# Nanobody design against a phosphopantetheine-binding protein

The site on this Acidobacteriota phosphopantetheine-binding protein poses a problem of mixed chemistry. Nonpolar side chains from helices and loops lie among polar groups and exposed backbone. Covering nonpolar surface releases water and is generally favorable, but a polar group stripped of water needs a new partner. A binder has to balance the two.

The target sequence is: MVADRLPPPAAREVEDRIMDFVRRELLSPEVNVDREDDLLSGDLLDSVAVLRLAAFVEEEFEFKIQPADFVIENFQNVAVLADYVQRASGR

The starting nanobody is: QVKLEESGGGSVQTGGSLRLTCAASGRTDSIYAVGWFRQAPGKEREFVSGIYVNLGATGYADSVKGRFTISRDNAKNTVDLQMNSLKPEDTAIYYCAASSELGPDDEEEDYDYWGQGTQVTVSS

Numbering runs sequentially along each chain and follows no antibody scheme. Every structure and outcome here reflects how a structure prediction model sees the interface, and none comes from an experiment.

At the start, binder Y32 in CDR1 lies against target I65, Q66 and P67 and hydrogen bonds to the I65 backbone. In CDR2, Y52 rests on target L51 and F70, and N54 hydrogen bonds to the backbone of target P67. Its neighbor L55 covers target F70, V71 and I72 and makes a main-chain hydrogen bond with F70. In CDR3, L102 meets target L51 and F70, and P104 meets L51.

In each round, a script edits the working design, meaning the best binder so far, and the variant is compared with it.

## CDR1 and CDR2 around target P67

Round 1 is N54->M, in CDR2. With this edit in place, the binder is predicted to underperform the working design. The asparagine's hydrogen bond to the target P67 backbone disappears, and methionine leans on target V71 instead. Proline has no backbone NH, so its carbonyl is the available partner, and an asparagine amide can donate to it. Methionine cannot, and its new nonpolar contact apparently does not cover the loss.

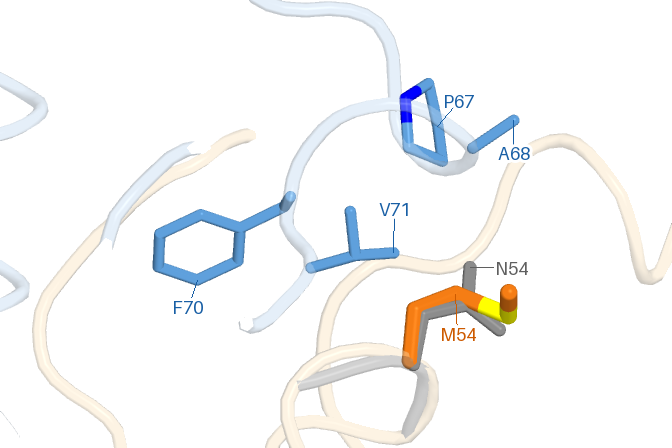
N54->M near target P67, A68, F70 and V71, with the old side chain in gray, the new one in orange and target residues in blue. Dashes in these pictures mark polar contacts in a single prediction; the discussion ignores those that don't recur across predictions.

Round 2 tries N54->F, which compromises predicted affinity for the target. The ring settles against target P67 and A68, but the hydrogen bond is again missing. Two differently shaped hydrophobes find different surfaces here and both fall short, suggesting that the polar contact matters more than added packing. N54 stays.

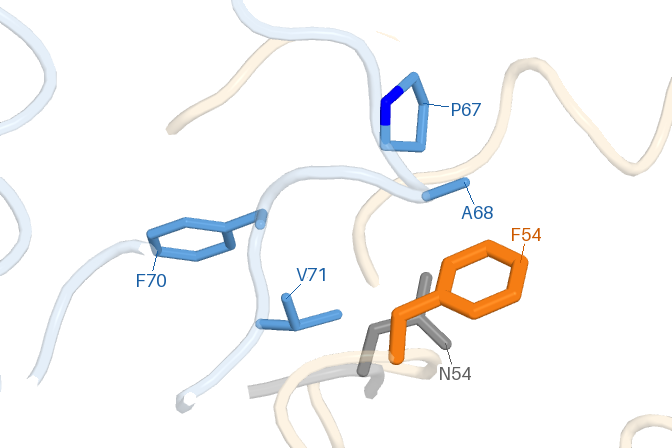
N54->F with target P67, A68, F70 and V71.

Round 3 sets the CDR1 variant Y32->F against the working design, and the variant binds tighter in the prediction. Removing the hydroxyl gives up the hydrogen bond to the target I65 backbone. The ring keeps its contacts with target I65, Q66 and P67 and now also reaches F70. A plausible reading is that the hydroxyl's bond barely repays its loss of water, while the plain ring fits the nonpolar surface better. F32 is carried forward.

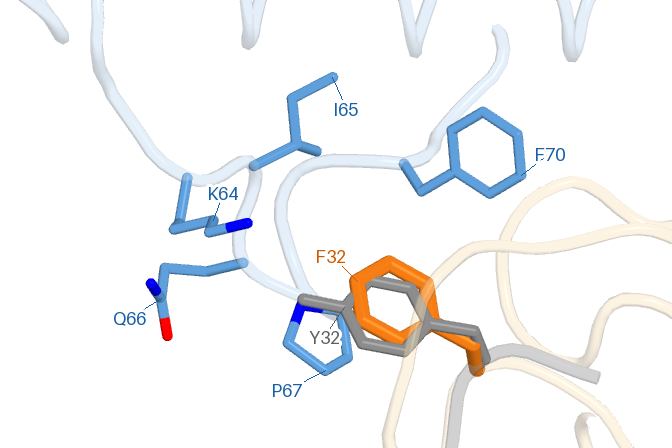
Y32->F with target K64, I65, Q66, P67 and F70.

## CDR3 and the surface around target L51

In round 4, the CDR3 edit D106->S is likely a setback. Neither aspartate nor serine makes a lasting contact with the target, so the contacts do not explain the result. An effect on loop shape or overall charge is possible but unproven. D106 is retained.

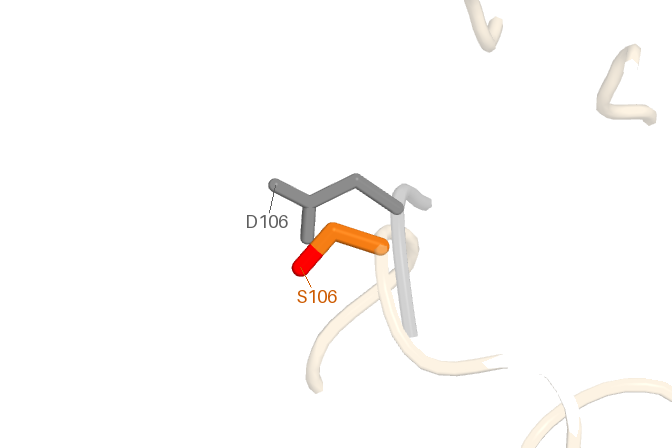
D106->S, with no target residue near enough to be drawn.

Round 5 makes L102->N, also in CDR3. With the working design as the baseline, it lowers predicted affinity sharply. Leucine sits against target L51, on a helix, and F70, in a loop; with asparagine, the model cannot place the binder with confidence. The two side chains are similar in size, which points to polarity as the cause. An amide would have to shed water against hydrocarbon that offers no conventional hydrogen bond in return. L102 stays.

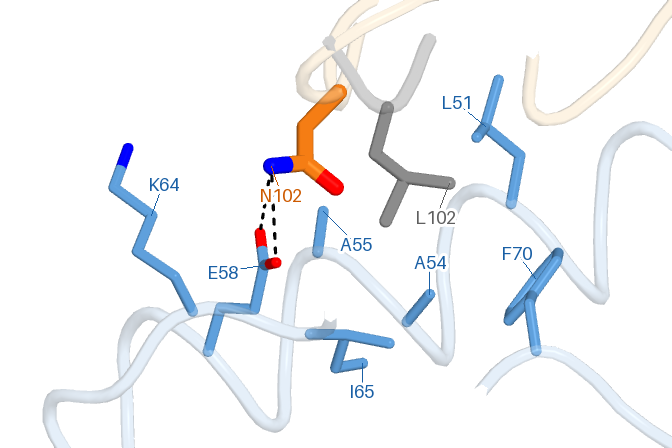
L102->N with target L51, A54, E58, I65 and F70.

Round 6 brings Y52->N, in CDR2, and my read is a probable loss in affinity. Tyrosine covers target L51 and F70, whereas asparagine keeps F70 and trades L51 for S47. The surrounding interface shifts as well. Binder L55 gains contact with target F75, binder A57 meets target S47, and binder T58 forms a main-chain hydrogen bond with that serine. Meanwhile, L55 loses its main-chain bond to target F70, and L102 comes off target L51. The new contacts seem a poor exchange for a ring on this nonpolar patch, and Y52 is kept.

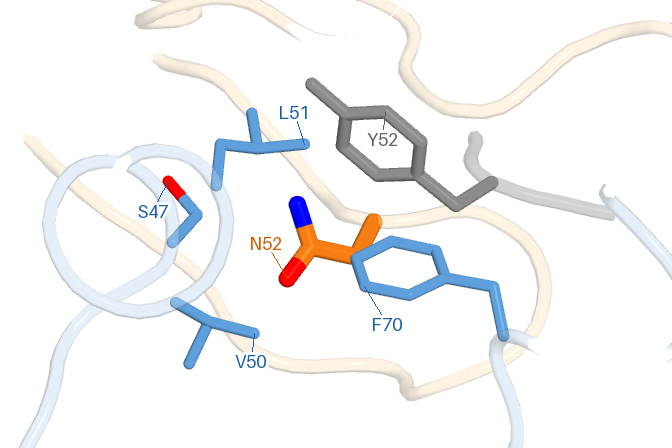
Y52->N with target S47, V50, L51 and F70.

## Along the target's I65 to F75 stretch

Round 7 returns to the CDR2 asparagine with N54->E. The edited binder is predicted to underperform the working design by a wide margin. Glutamate only grazes target P67, F70 and V71, and the hydrogen bond is gone. A carboxylate cannot donate to the P67 carbonyl and would put negative charge near its oxygen. Polarity alone therefore seems insufficient at this position, and N54 remains.

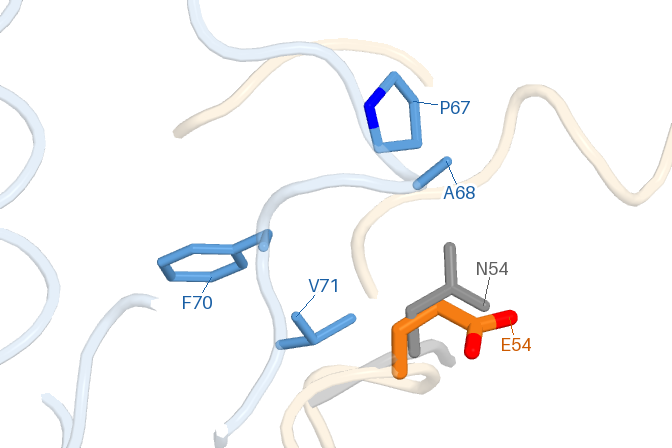
N54->E with target P67, A68, F70 and V71.

Round 8 combines F32->Y + L55->M + L102->N, one edit in each CDR. Together they severely compromise predicted affinity. No reliable binding arrangement emerges, so nothing can be compared with the working design's contacts, in which all three original residues meet target F70. L102->N does similar damage alone and could account for the result, while F32->Y undoes the gain of round 3. The effect of L55->M cannot be separated from theirs. None is adopted.

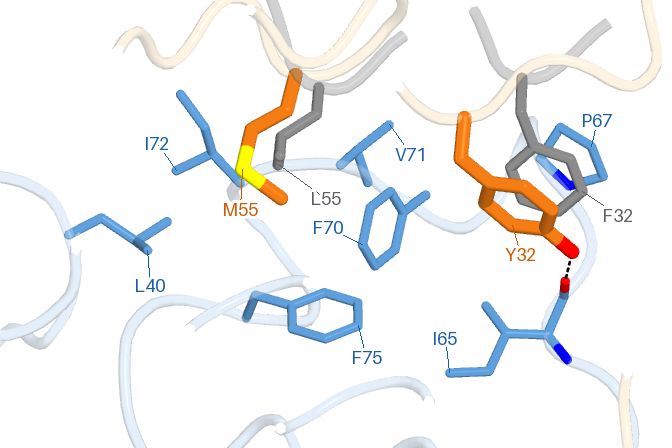
The L55->M and F32->Y edits with target L40, I65, P67, F70, V71, I72 and F75.

Round 9 compares the CDR1 variant S30->E with the working design, and the two are predicted to bind about equally. Serine and glutamate each just brush target P67. The position lies at the rim, where a charged side chain can presumably stay in water and neither help nor hinder. The working design keeps S30.

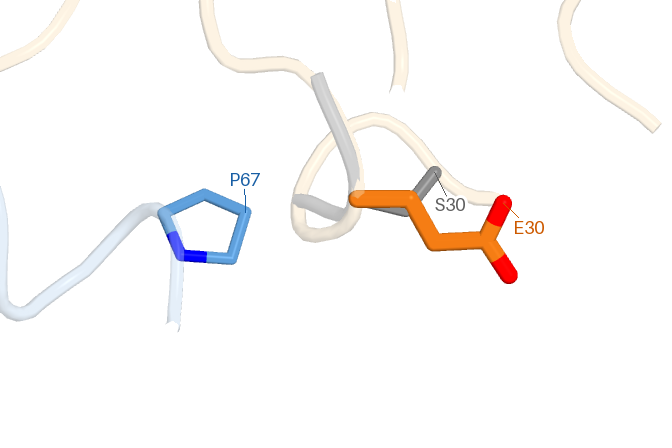
S30->E beside target P67.

In round 10, the CDR2 edit L55->F is likely an improvement. Phenylalanine preserves leucine's contacts with target F70, V71 and I72, along with the main-chain hydrogen bond to F70. It also extends to target L40, V50 and F75. Nearby, binder L102 shifts from target L51 toward I65. The larger ring appears to fill a hydrophobic pocket that leucine only partly occupies, without disturbing the backbone pairing. F55 joins F32 in the working design.

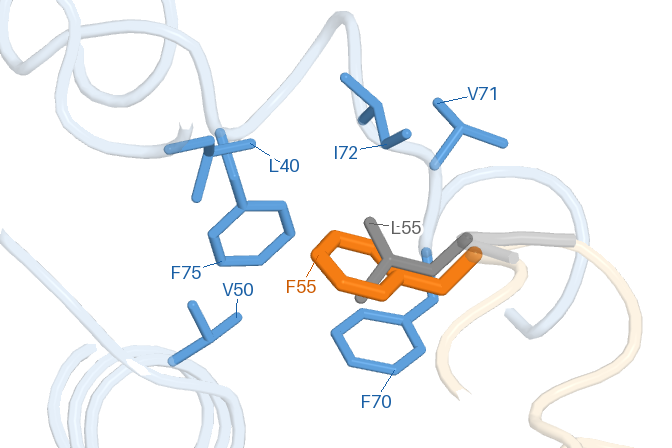
L55->F with target L40, V50, F70, V71, I72 and F75.

Round 11 follows with F55->M, which lowers predicted affinity from the new baseline. Methionine holds the main-chain bond and still meets target F70, V71, I72 and F75, but it does not reach L40 or V50. Binder L102 returns to target L51 and leaves target A54 and I65. Since leucine also misses L40 and V50, the advantage of phenylalanine probably lies in a ring broad enough to span the pocket. F55 stays.

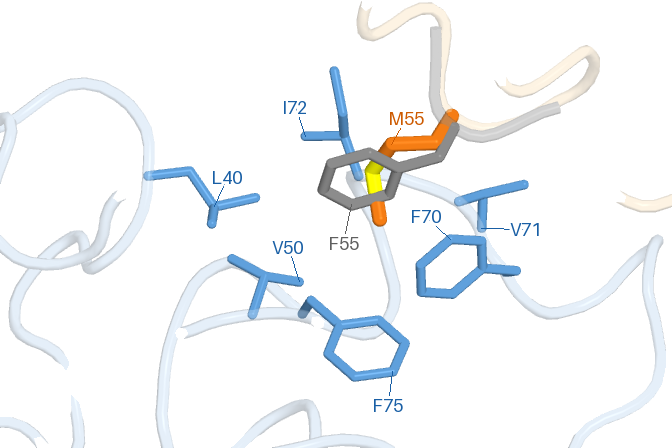
F55->M with target L40, V50, F70, V71, I72 and F75.

Round 12 makes F32->D in CDR1, and I read it as probably a large loss in affinity. In the working design, the ring lies across target Q66, P67 and F70. With aspartate, the prediction settles on no dependable complex. A short, charged side chain would remove that cover and be costly to bury. This agrees with round 3, where the less polar ring is favored, and F32 is retained.

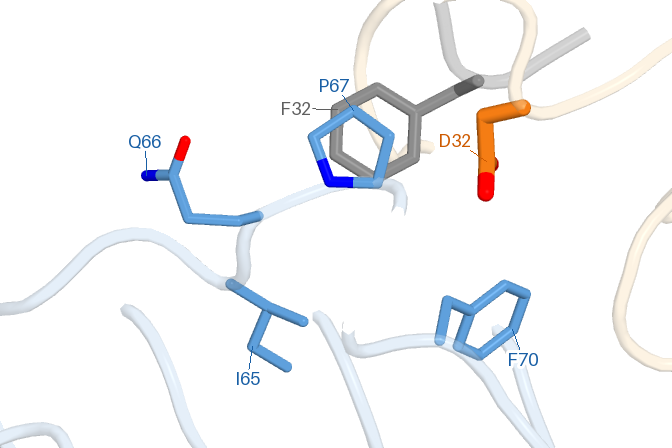
F32->D with target I65, Q66, P67 and F70.

## Across the CDR2 and CDR3 surfaces

Round 13 applies N54->L + G103->I + P104->V, the first in CDR2 and the others in CDR3. With these in place, the binder is predicted to fall far below the working design. Beforehand, N54 bonds to the target P67 backbone, while G103 and P104 only skim target L51. Afterward, the binder's position is too uncertain to assign contacts. Leucine cannot supply the hydrogen bond, and replacing glycine and proline could reshape the loop next to L102. No single edit can be blamed, and the set is dropped.

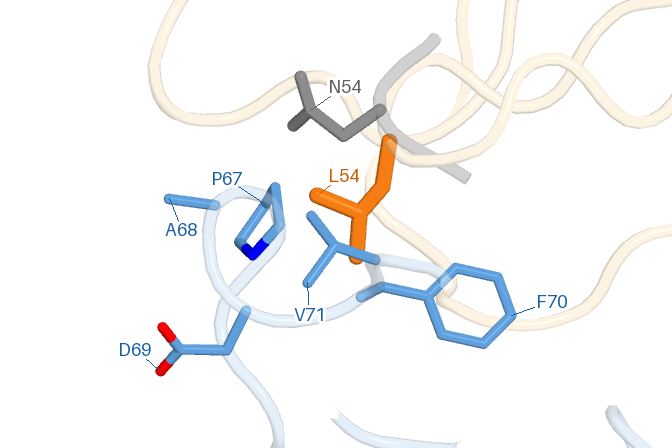
N54->L, with the variant laid onto the earlier design's pose, near target P67, A68, D69, F70 and V71.

Round 14 applies Y52->F + S100->T + D110->L, again one edit in CDR2 and two in CDR3. The combination boosts predicted affinity for the target. F52 covers target L51 and F70 just as tyrosine does, and positions 100 and 110 have no persistent target contact before or after. Binder L102 regains target L51 and releases target A54. A ring without a hydroxyl may suit the nonpolar patch, or the CDR3 edits may adjust the loop that presents L102. The credit belongs to the group, since none is tested alone, and all three are carried forward.

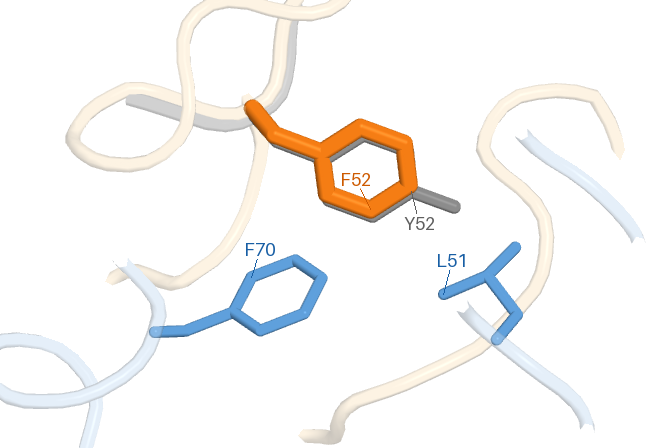
Y52->F with target L51 and F70.

## From the CDR1 rim to the CDR2 pocket

Round 15 weighs S30->I against the working design, and predicted binding is about the same. Isoleucine, like serine, makes only glancing contact with target P67. Neither a charge nor a branched hydrophobe makes a clear difference here, probably because so little of the side chain meets the target. S30 is left as it is.

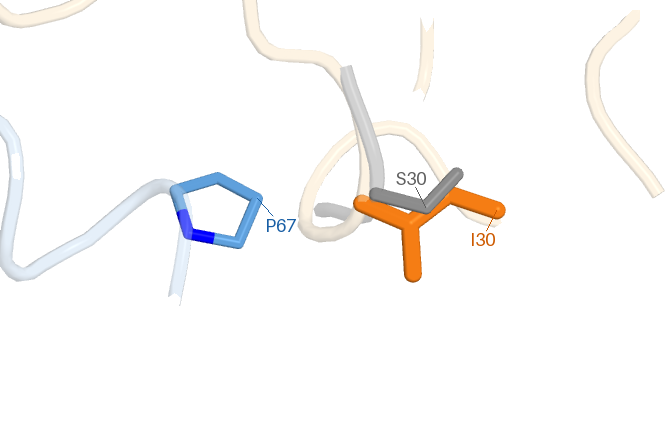
S30->I beside target P67.

In round 16, N54->V is likely a major setback. Valine loses the hydrogen bond and scarcely engages target P67, F70 or V71. Next door, binder F55 loses contact with target F75, while binder L102 picks up target A54. Every single replacement tried at binder position 54 removes the same bond and fares worse in prediction. Valine and glutamate, which offer almost no packing in exchange, fare worst. N54 is kept.

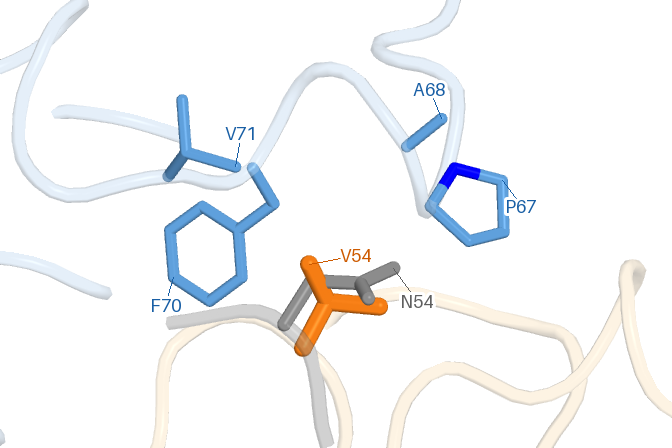
N54->V with target P67, A68, F70 and V71.

Round 17 makes F55->D, which drops predicted affinity far below that of the working design. Phenylalanine fills the pocket formed by target L40, V50, F70, V71, I72 and F75, whereas the aspartate variant yields no trustworthy docking arrangement. Its main chain could in principle still bond to F70, but its side chain would presumably leave the pocket underfilled and put a charge among nonpolar groups. F55 stays.

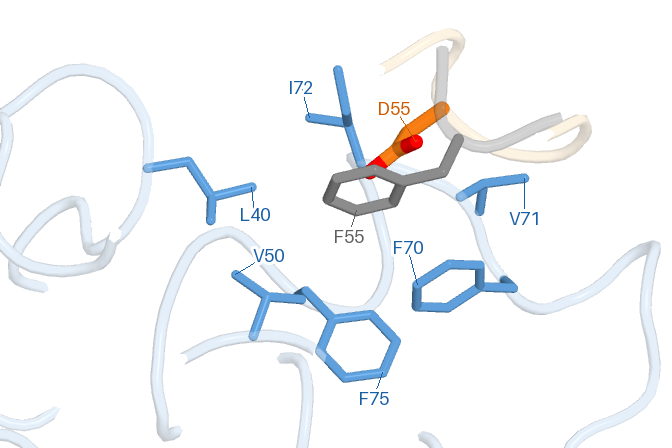
F55->D, with the variant laid onto the earlier design's pose, near target L40, V50, F70, V71, I72 and F75.

## The interface as a whole

The best design is the one from round 14, carrying Y32->F + Y52->F + L55->F + S100->T + D110->L. It is predicted to be far better than the starting nanobody, and its interface is modelled with confidence.

Its sequence is: QVKLEESGGGSVQTGGSLRLTCAASGRTDSIFAVGWFRQAPGKEREFVSGIFVNFGATGYADSVKGRFTISRDNAKNTVDLQMNSLKPEDTAIYYCAASTELGPDDEEELYDYWGQGTQVTVSS

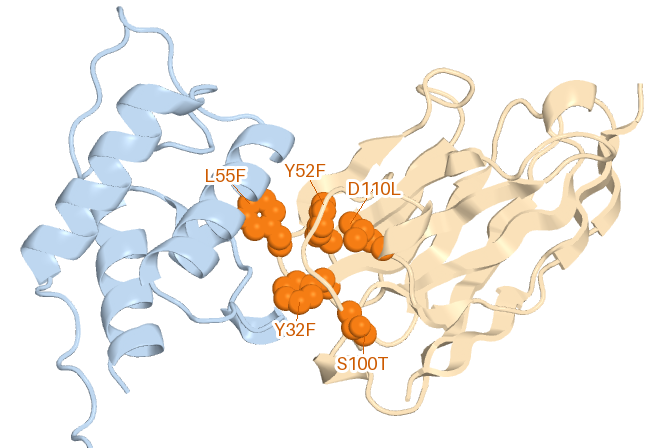
The final complex, with the target in pale blue, the binder in pale orange and side chains that differ from the start as orange spheres.

The predictions favor a nonpolar cluster around target F70, which binder F32, F52, F55 and L102 all touch. Position 55 does best with phenylalanine, reaching target L40 and V50 while keeping its main-chain bond to F70. Position 32 prefers phenylalanine to tyrosine over target Q66 and P67. Position 52 favors an aromatic ring on target L51 and F70, though the choice of phenylalanine is supported only together with T100 and L110. Position 102 favors leucine over asparagine against target L51, I65 and F70.

Beside that cluster, the predictions favor keeping binder N54 as a hydrogen bond donor to the target P67 backbone. Position 30 tolerates both substitutions tried, while D106 is worth keeping over serine despite its lack of steady contact. The changes to avoid are aspartate at 32 or 55, asparagine at 52 or 102, and a hydrophobic or acidic replacement for N54.